# Reshaping a minibinder against a bacterial aspartate/glutamate leucyltransferase

The surface covered by this binder, on the aspartate/glutamate leucyltransferase of Gammaproteobacteria, was a floor of β-strands rich in aromatic side chains. A proline-rich loop bordered it, as did helices bearing both hydrophobic and basic residues. All structures and outcomes here came from a prediction model rather than measurement, and real binding may differ.

Target sequence: MNRPTNIQLYVTPPQECSYLPERDAVSIFVEPGTADNPIYSHLIRHGFRRSGEHIYRPACPGCQACVSVRIPAARFKPSRRERRCWRRNRDLAAHWLKGHYAPEYFDLYQRYLAARHPGGGMDNPSPAQFRQFLLSHWSETLFLELRLEEQLLGVACTDLVDDGLSAVYTFFAPEASDRGLGNYAILQQIELAKRLHLDWVYLGYWIENSPKMAYKRRFRPLQGYQGDRWRELAEEP

Starting binder, with 83 residues and three helices: NIRRERISEEDFEELLRKIVKLGRKAKELEKKMFESDDFLYYEHKKVEVQMQIIMLIEGFKERMSEEDMRRIEREVRRVYRER

Backbone model:
């Protein structure tokens, strides 16, 4: 069966970018109800990403600040920091499962969000919101389950696409924050991609000059999507 | 060959009020994206609001003129400039 050739896209009204106020911000969305994994596999190569049932990307005129990035899995060379992170977490059992709702996962998700967003009482998530963010009826979504013995410490929501894995969202026990489980999840995704002979681990956006996203640039080598093509990104200090 | 009656001014104003309200919500979520330690969580919430805006506009698109669409765009831009 061939990939679809007729994809309806919708565009948000142009608005001033909150990050770069002199720039227009626009996002492009795939029509609801028409997404499937072949379409997603095609579009992720063009800087799109998934959030729940939606496939979207920024398309801001004249702006390249929001850069989709990916790791070439076979060429990945872990840094000293990344090797330490791997050794630090070797006591964890790592299991790859079909993504699904479970009360234990939801409990961890709630605890993670409460720790990340203190004083944010309006953000008390529901099981429906968990599904709406992490799952869809059409994606091939996996969960990396990280356990210390029987205790669930982390879950990494990961999409399987034709040529790679996509890191969608990772949440972990607040008491385990010193383990670097966000980075560890990416290392596990790279290892799975190698084992499955997949080309890429897609990491979503890196935003130019954002210190909070600098960690994505430390994975080497790294490609970024700019000017409608993937280019190898230079190291940052 | 179905003719679409142009949206009434009353219905357009109601549509515009809904879009403005959602635009304010999207702006606040975008600010939290950049201010928080959890960019992806707030991006997801913003994406949900952006899709609601899109679907409201698409539901009336064949009943709106180019000027109606420009009015929507101007109001969304105005909302993002508010402090």
């Amino acid at each position: 069966m061939n990939r679809p050739t007729n994809i309806q896209l919708y565009v948000t009204p142009p608005q001033e970018c909150s990050y770069l106020p002199e720039r227009d911000a626009v996002s492009i969305f795939v029509e609801p109800g028409t997404a499937d994994n072949p379409i997603y596999s095609h579009l992720i190569r063009h800087g799109f990403r998934r959030s729940g049932e939606h496939i979207y990307r920024p398309a801001c005129p004249g702006c390249q600040a929001c850069v989709s990035v990916r790791i070439p899995a076979a060429r990945f060379k872990p840094s000293r920091r990344e090797r330490r992170c791997w050794r630090r977490n070797r006591d964890l059992a790592a299991h790859w499962l079909k993504g699904h709702y479970a009360p234990e996962y939801f409990d961890l998700y709630q605890r993670y969000l409460a720790a990340r967003h203190p004083g944010g009482g309006m953000d008390n998530p529901s099981p429906a919101q968990f599904r709406q963010f992490l799952l869809s009826h059409w994606s091939e979504t996996l969960f990396l389950e990280l356990r210390l013995e029987e205790q669930l410490l982390g879950v990494a929501c990961t999409d399987l696409v034709d040529d790679g894995l996509s890191a969608v969202y990772t949440f972990f026990a607040p008491e385990a924050s010193d383990r670097g489980l966000g980075n560890y999840a990416i290392l596990q995704q790279i290892e799975l991609a190698k084992r499955l002979h997949l080309d890429w681990v897609y990491l979503g956006y890196w935003i130019e000059n954002s210190p909070k996203m600098a960690y994505k640039r430390r994975f080497r080598p790294l490609q970024g999507y700019q000017g409608d093509r993937w280019r190898e990104l230079a190291e940052e200090p | 060959n179905i003719r679409r009656e142009r949206i009434s001014e009353e219905d357009f104003e109601e549509l515009l009020r809904k879009i403005v309200k959602l635009g304010r919500k999207a702006k606040e979520l975008e600010k939290k994206m950049f201010e928080s330690d959890d960019f992806l969580y707030y991006e997801h919430k913003k994406v949900e609001v952006q899709m609601q805006i899109i679907m409201l506009i698409e539901g009336f698109k064949e009943r709106m003129s180019e000027e109606d669409m420009r009015r929507i765009e101007r109001e969304v831009r105005r909302v993002y400039r508010e402090r």

The binder laid its second helix across the strands, with Val47, Met51 and Ile54 around the target's Phe29. Its third helix followed the target loop containing Pro13 and Pro14, while the end of its first helix reached the target's Ser18 and Tyr19. Each candidate was made from the best design so far, called the working design, and compared with it.

## Methionine in place of Phe34, glutamine in place of Ile57

As a result of methionine at 34 and glutamine at 57, predicted affinity decreased. Phe34, on the first helix, had lain against the target's Tyr19 and Ile207, whereas methionine reached only Tyr19. On the second helix, glutamine scarcely met target Pro13, which Ile57 had covered. Lost hydrophobic contact at either site could have been responsible, and the starting design was retained.

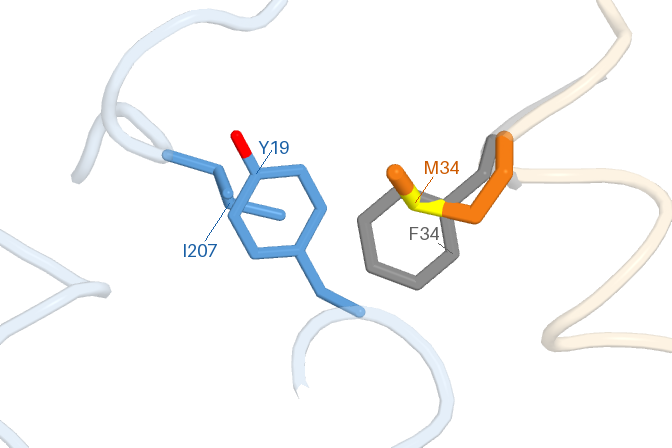
Methionine in place of Phe34 near target Tyr19 and Ile207, with the old side chain gray, the new one orange and the target's residues blue. Dashes in these pictures mark polar contacts in a single prediction; only those that persist from model to model count as bonds in the text.

## Serine in place of Val76, tryptophan in place of Tyr80

What serine at 76 and tryptophan at 80 did was boost predicted binding. Val76 had rested on target Pro13; serine instead hydrogen-bonded to the backbone of target Pro14. Tryptophan gave up the tyrosine's hydrogen bond to target Gln15 but still lay along that residue and its neighbor Glu16. The backbone bond, the broader ring or both may have seated the third helix better. This became the working design.

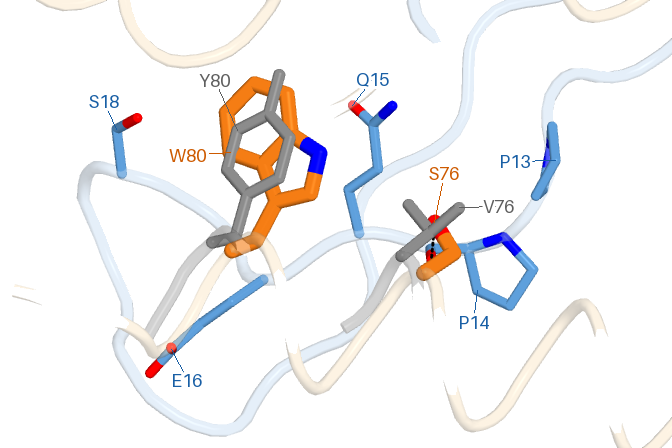
Tryptophan in place of Tyr80 and serine in place of Val76, beside target Pro13, Pro14, Gln15 and Glu16.

## Proline in place of Leu40, glutamine in place of Glu58

According to the prediction, the variant with Pro40 and Gln58 bound much like the working design, and it was not kept. Proline preserved the contact with target Tyr169, and glutamine that with target Tyr10. Position 40 lay in the opening turn of the second helix, where proline's missing amide hydrogen usually matters little.

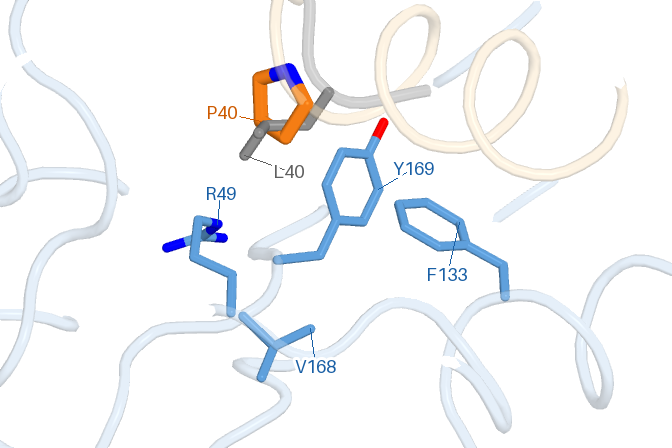
Proline in place of Leu40, with target Arg49, Phe133, Val168 and Tyr169.

## Asparagine in place of Lys32, lysine in place of Arg81

With asparagine at 32 and lysine at 81, computed affinity held. Position 32 had no stable partner on the target before or after. Arg81 had leaned on target Glu16, which lysine only grazed, so that contact seemed to contribute little. Neither substitution was retained.

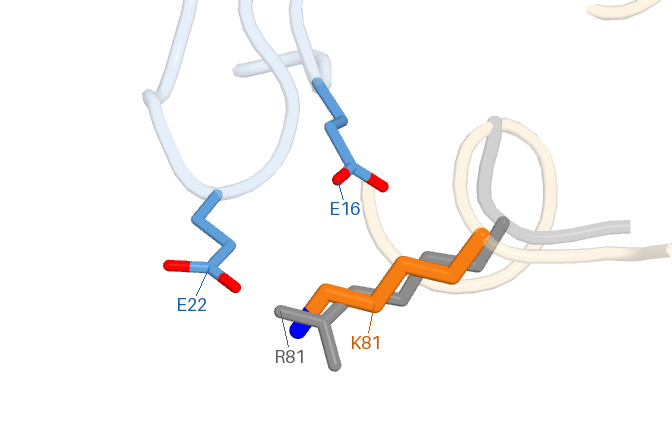
Lysine in place of Arg81, near target Glu16 and Glu22.

## Glutamine in place of Glu30, glycine in place of His44

The effect of glutamine at 30 and glycine at 44 was to strengthen modelled binding. Glutamine kept the hydrogen bond to target Ser18 and added one to the backbone of target Glu16, plausibly because an amide can donate where a carboxylate cannot.

Glycine surrendered the histidine's hydrogen bond to target Ser51 and most of its contact with target Phe133, but a turn away the binder's Glu48 gained a hydrogen bond to target His54. Removing bulk may have let the helix settle, although the two substitutions were never separated. Both entered the working design.

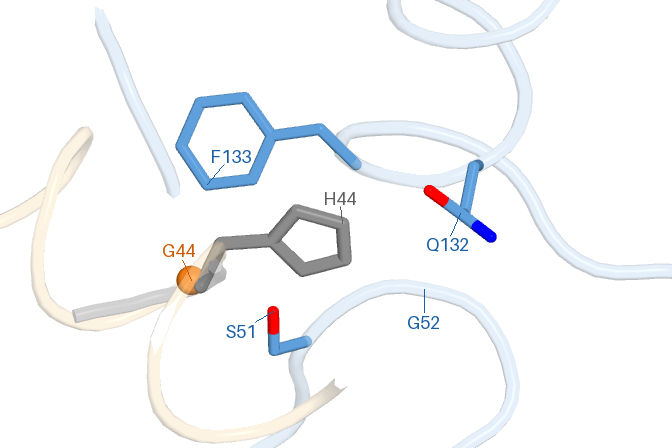
Glycine in place of His44, with target Ser51, Gly52, Gln132 and Phe133.

## Leucine in place of Gln50, valine in place of Ser76

The variant with Leu50 and Val76 was predicted to bind less well than the working design, and was dropped. Leucine still lay against the target's Thr12 and Phe29 but could not reproduce the glutamine's hydrogen bonds to target Gln15 and Ser27. Valine returned to target Pro13 at the expense of the bond to the Pro14 backbone. Either loss of polar contact could have mattered.

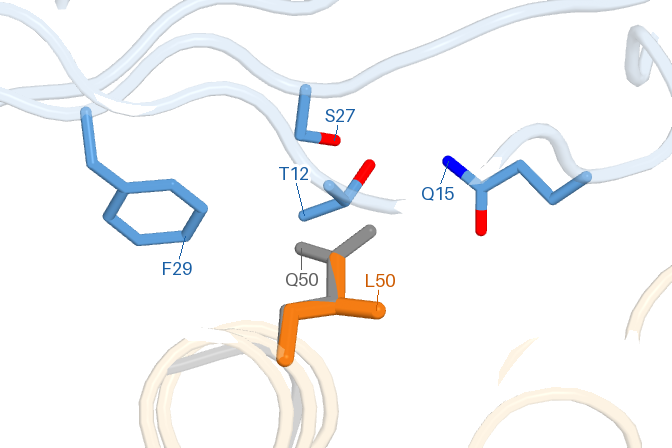
Leucine in place of Gln50, among target Thr12, Gln15, Ser27 and Phe29.

## Tyrosine in place of Leu29 and of Phe39

With tyrosines at both 29 and 39, expected affinity stayed about level. Tyr29 brushed target Asp123, where leucine had made no lasting contact. Tyr39 sat on the target's Ile207 and Met213 as phenylalanine had, its hydroxyl apparently adding nothing. The working design stood.

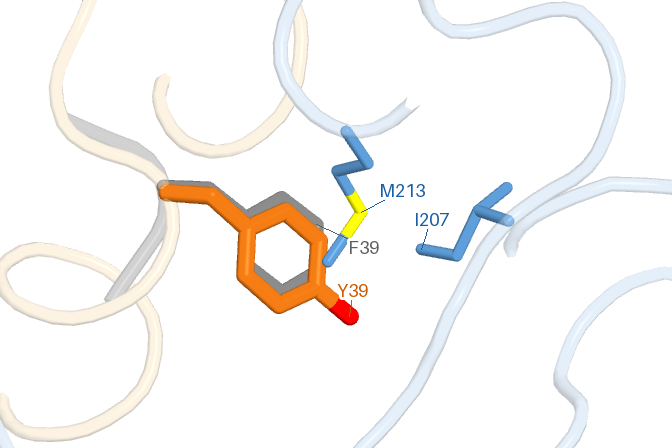
Tyrosine in place of Phe39, beside target Ile207 and Met213.

## Tyrosine in place of Leu29, glutamine in place of Glu58

Pairing tyrosine at 29 with glutamine at 58 essentially left predicted binding as it was, and neither was adopted. This time Tyr29 hydrogen-bonded to target Asp123, with no evident benefit. Gln58 again lay against target Tyr10, suggesting that this contact did not depend on charge.

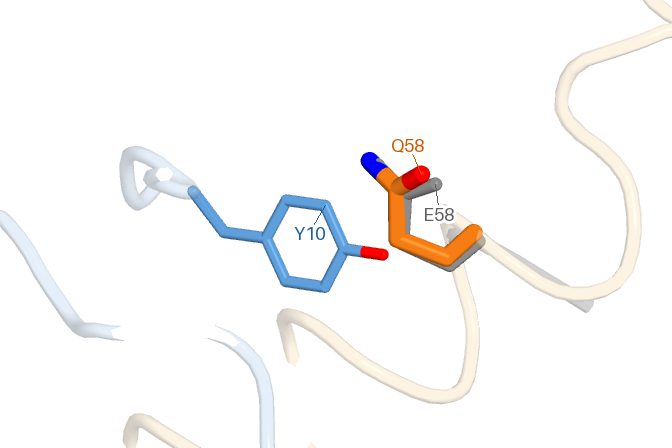
Glutamine in place of Glu58, next to target Tyr10.

## Leucine in place of Lys32, glycine in place of Ser36

In the model, the candidate with Leu32 and Gly36 bound about as well as the working design, which was kept. Position 32 still found no steady partner. In the binder's loop, residue 36 bonded to target Lys212 through its backbone, which glycine could do too. The binder's Asp38 lost its hold on target His117, while its Asp37 gained contact with target Arg116.

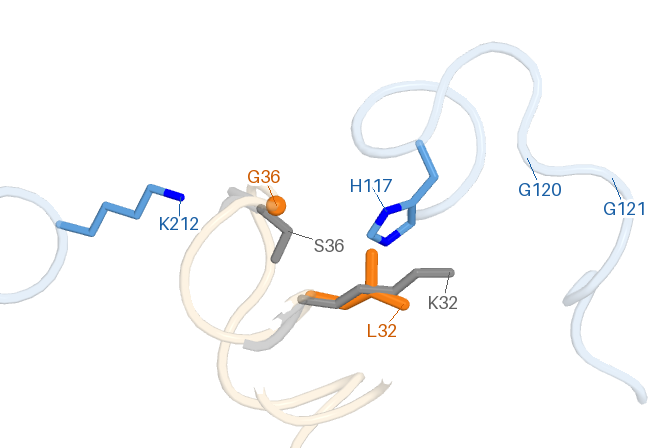
Glycine in place of Ser36 and leucine in place of Lys32, with target His117, Gly120, Gly121 and Lys212.

## Aspartate in place of Glu66, asparagine in place of Glu73

After aspartate went in at 66 and asparagine at 73, predicted affinity hardly moved. Both sat on the third helix: position 66 stayed out of the interface, and the shorter asparagine still reached target Pro14. Neither was carried forward.

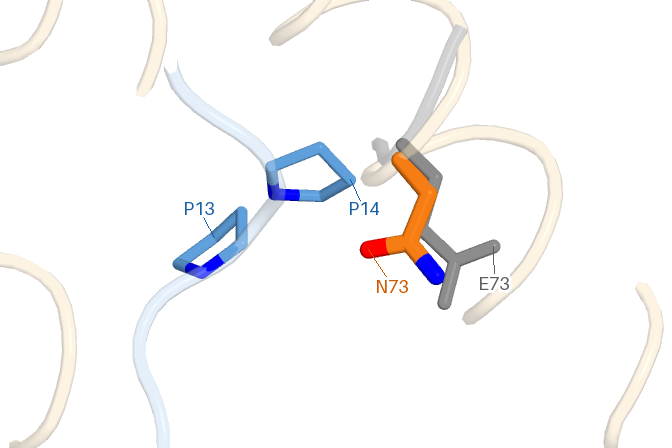
Asparagine in place of Glu73, near target Pro13 and Pro14.

## Lysine in place of Ile57, alanine in place of Glu58

What lysine at 57 and alanine at 58 did was cut predicted binding sharply, and the candidate was rejected. Lysine made only glancing contact with target Pro13, and alanine hardly reached target Tyr10. The binder's Ser76 and Asp38 also lost their hydrogen bonds to target Pro14 and His117, respectively. Uncovering both rings together probably loosened the wider interface, though the blame could not be apportioned.

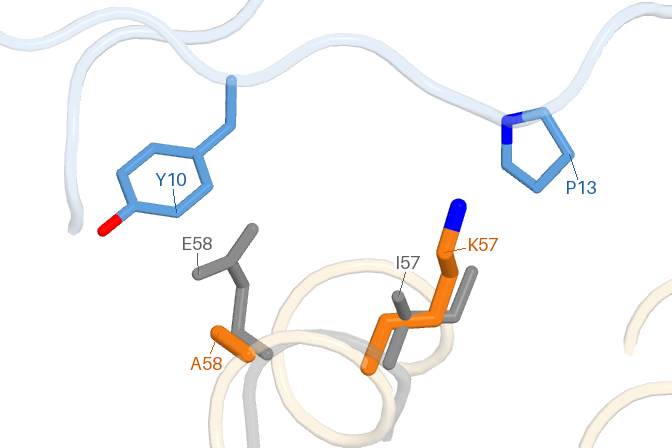
Lysine in place of Ile57 and alanine in place of Glu58, with target Tyr10 and Pro13.

## Leucine in place of Gln50, aspartate in place of Glu66

According to the prediction, the variant with Leu50 and Asp66 bound about the same as the working design, and it was set aside. Leucine again forfeited the glutamine's hydrogen bonds, but now lay against target Gln15, which found a new hydrogen-bond partner in the binder's Lys46. This hinted that the earlier decline with Leu50 and Val76 owed more to losing Ser76.

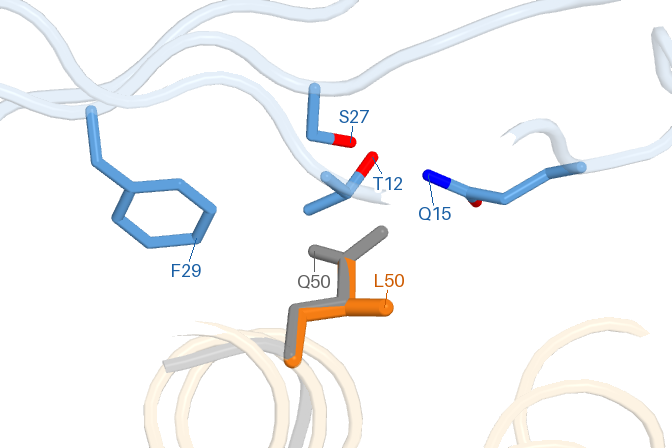
Leucine in place of Gln50, surrounded by target Thr12, Gln15, Ser27 and Phe29.

## Alanine in place of Phe39, isoleucine in place of Tyr41

With alanine at 39 and isoleucine at 41, modelled affinity held. Alanine lost target Ile207 and only skimmed Met213. Isoleucine kept the tyrosine's contact with target Leu113 and exchanged Tyr169 for the target's Tyr109, His117, Met122 and Phe133. Gain and loss may have cancelled, or both may have been small. The working design was unchanged.

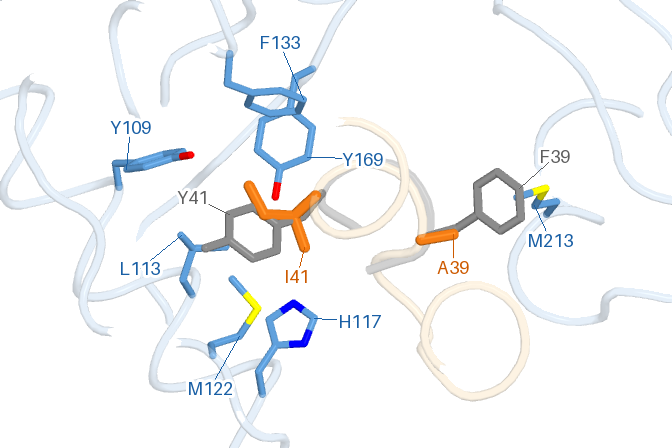
Isoleucine in place of Tyr41 and alanine in place of Phe39, with target Tyr109, Leu113, His117, Met122, Phe133, Tyr169 and Met213.

## Glutamine in place of Lys32, leucine in place of Tyr41

The net effect of glutamine at 32 and leucine at 41 was to leave computed binding where it stood, so neither was taken up. Gln32 made no persistent contact, while leucine left target Tyr169 and nestled among the target's Leu113, His117, Met122 and Phe133. Since the binder's Phe39 was intact here, the extra packing at 41 seemed to offer little advantage.

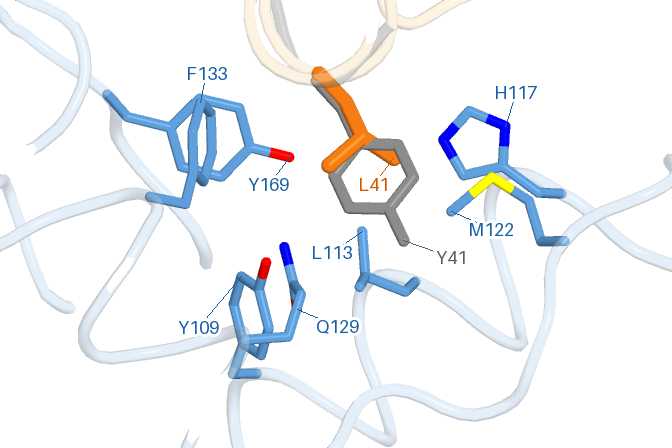
Leucine in place of Tyr41, with target residues including Leu113, His117, Met122, Phe133 and Tyr169.

## Asparagine in place of Gln30, proline in place of Leu40

The variant with Asn30 and Pro40 was expected to bind much as the working design did, and was not retained. Asparagine kept the hydrogen bond to target Ser18 but lost that to the target's Glu16 backbone, which therefore appeared dispensable. Proline again rested on target Tyr169, and the binder's Tyr42 gained a hydrogen bond to target His117.

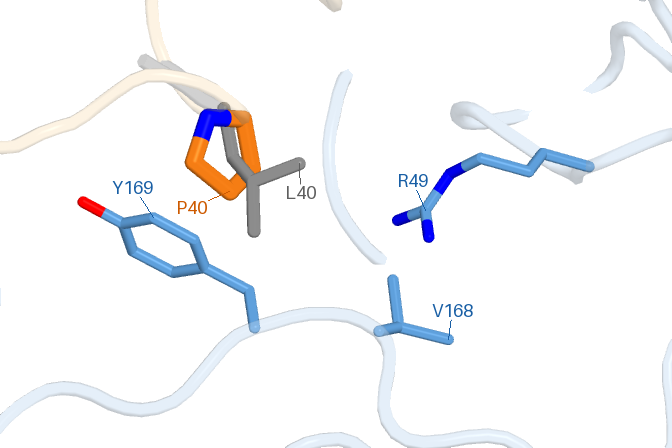
Proline in place of Leu40, beside target Arg49, Val168 and Tyr169.

## Asparagine in place of Gln30, glycine in place of Leu40

With asparagine at 30 and glycine at 40, predicted affinity remained about the same. Asn30 and Tyr42 bonded as in the preceding candidate, while glycine gave up nearly all the leucine's contact with target Tyr169. The side chain at 40 apparently carried little load, and the working design stayed.

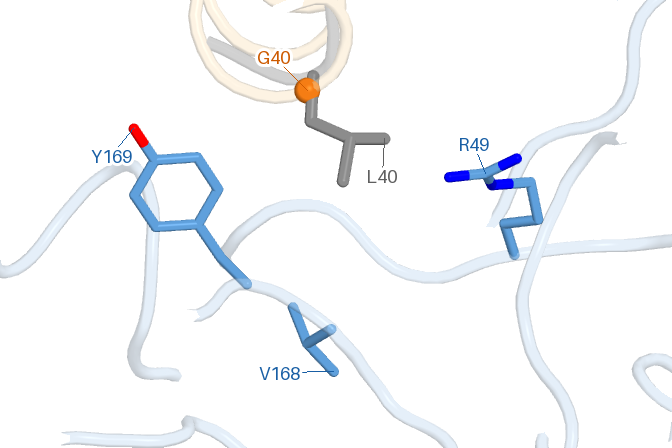
Glycine in place of Leu40, beside target Arg49, Val168 and Tyr169.

## What this target wants from a binder

The best design overall carried Gln30, Gly44, Ser76 and Trp80. It was predicted to bind better than the starting design, with a confidently modelled interface.

Its sequence: NIRRERISEEDFEELLRKIVKLGRKAKELQKKMFESDDFLYYEGKKVEVQMQIIMLIEGFKERMSEEDMRRIERESRRVWRER

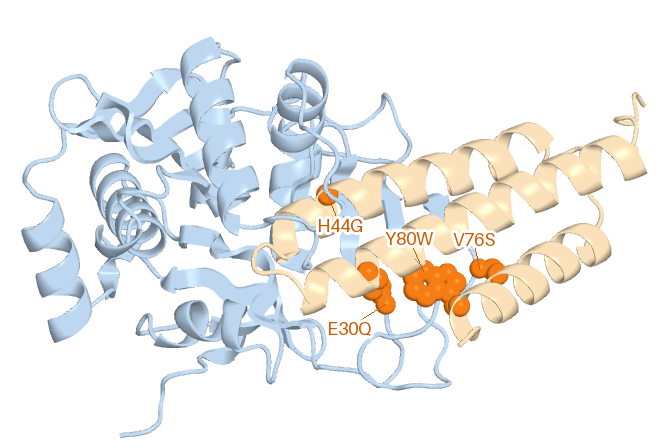
The whole final complex, with the target pale blue, the binder pale orange and the side chains that differ from the start as orange spheres.

The predictions favored a hydrophobic face on the binder's second helix. Val47, Met51 and Ile54 covered target Phe29, though they were never varied, and Ile57 covered target Pro13. Position 58 seemed to need enough length to reach target Tyr10, with either glutamate or glutamine serving. Around this core, the predictions favored two pairs: a small hydrogen-bond donor at 76 with a broad aromatic at 80, along the target's proline-rich loop, and an amide at 30 near target Ser18 with glycine at 44.

Binder positions 29, 32, 36, 39, 40, 41, 66, 73 and 81 tolerated the replacements tried, and extra contacts there brought no predicted gain. The main thing to avoid was a polar or charged residue at 57, particularly alongside a shortened 58, although each such change came with a second substitution. Stripping the hydrogen-bonding side chains from 50 and 76 together was also disfavored.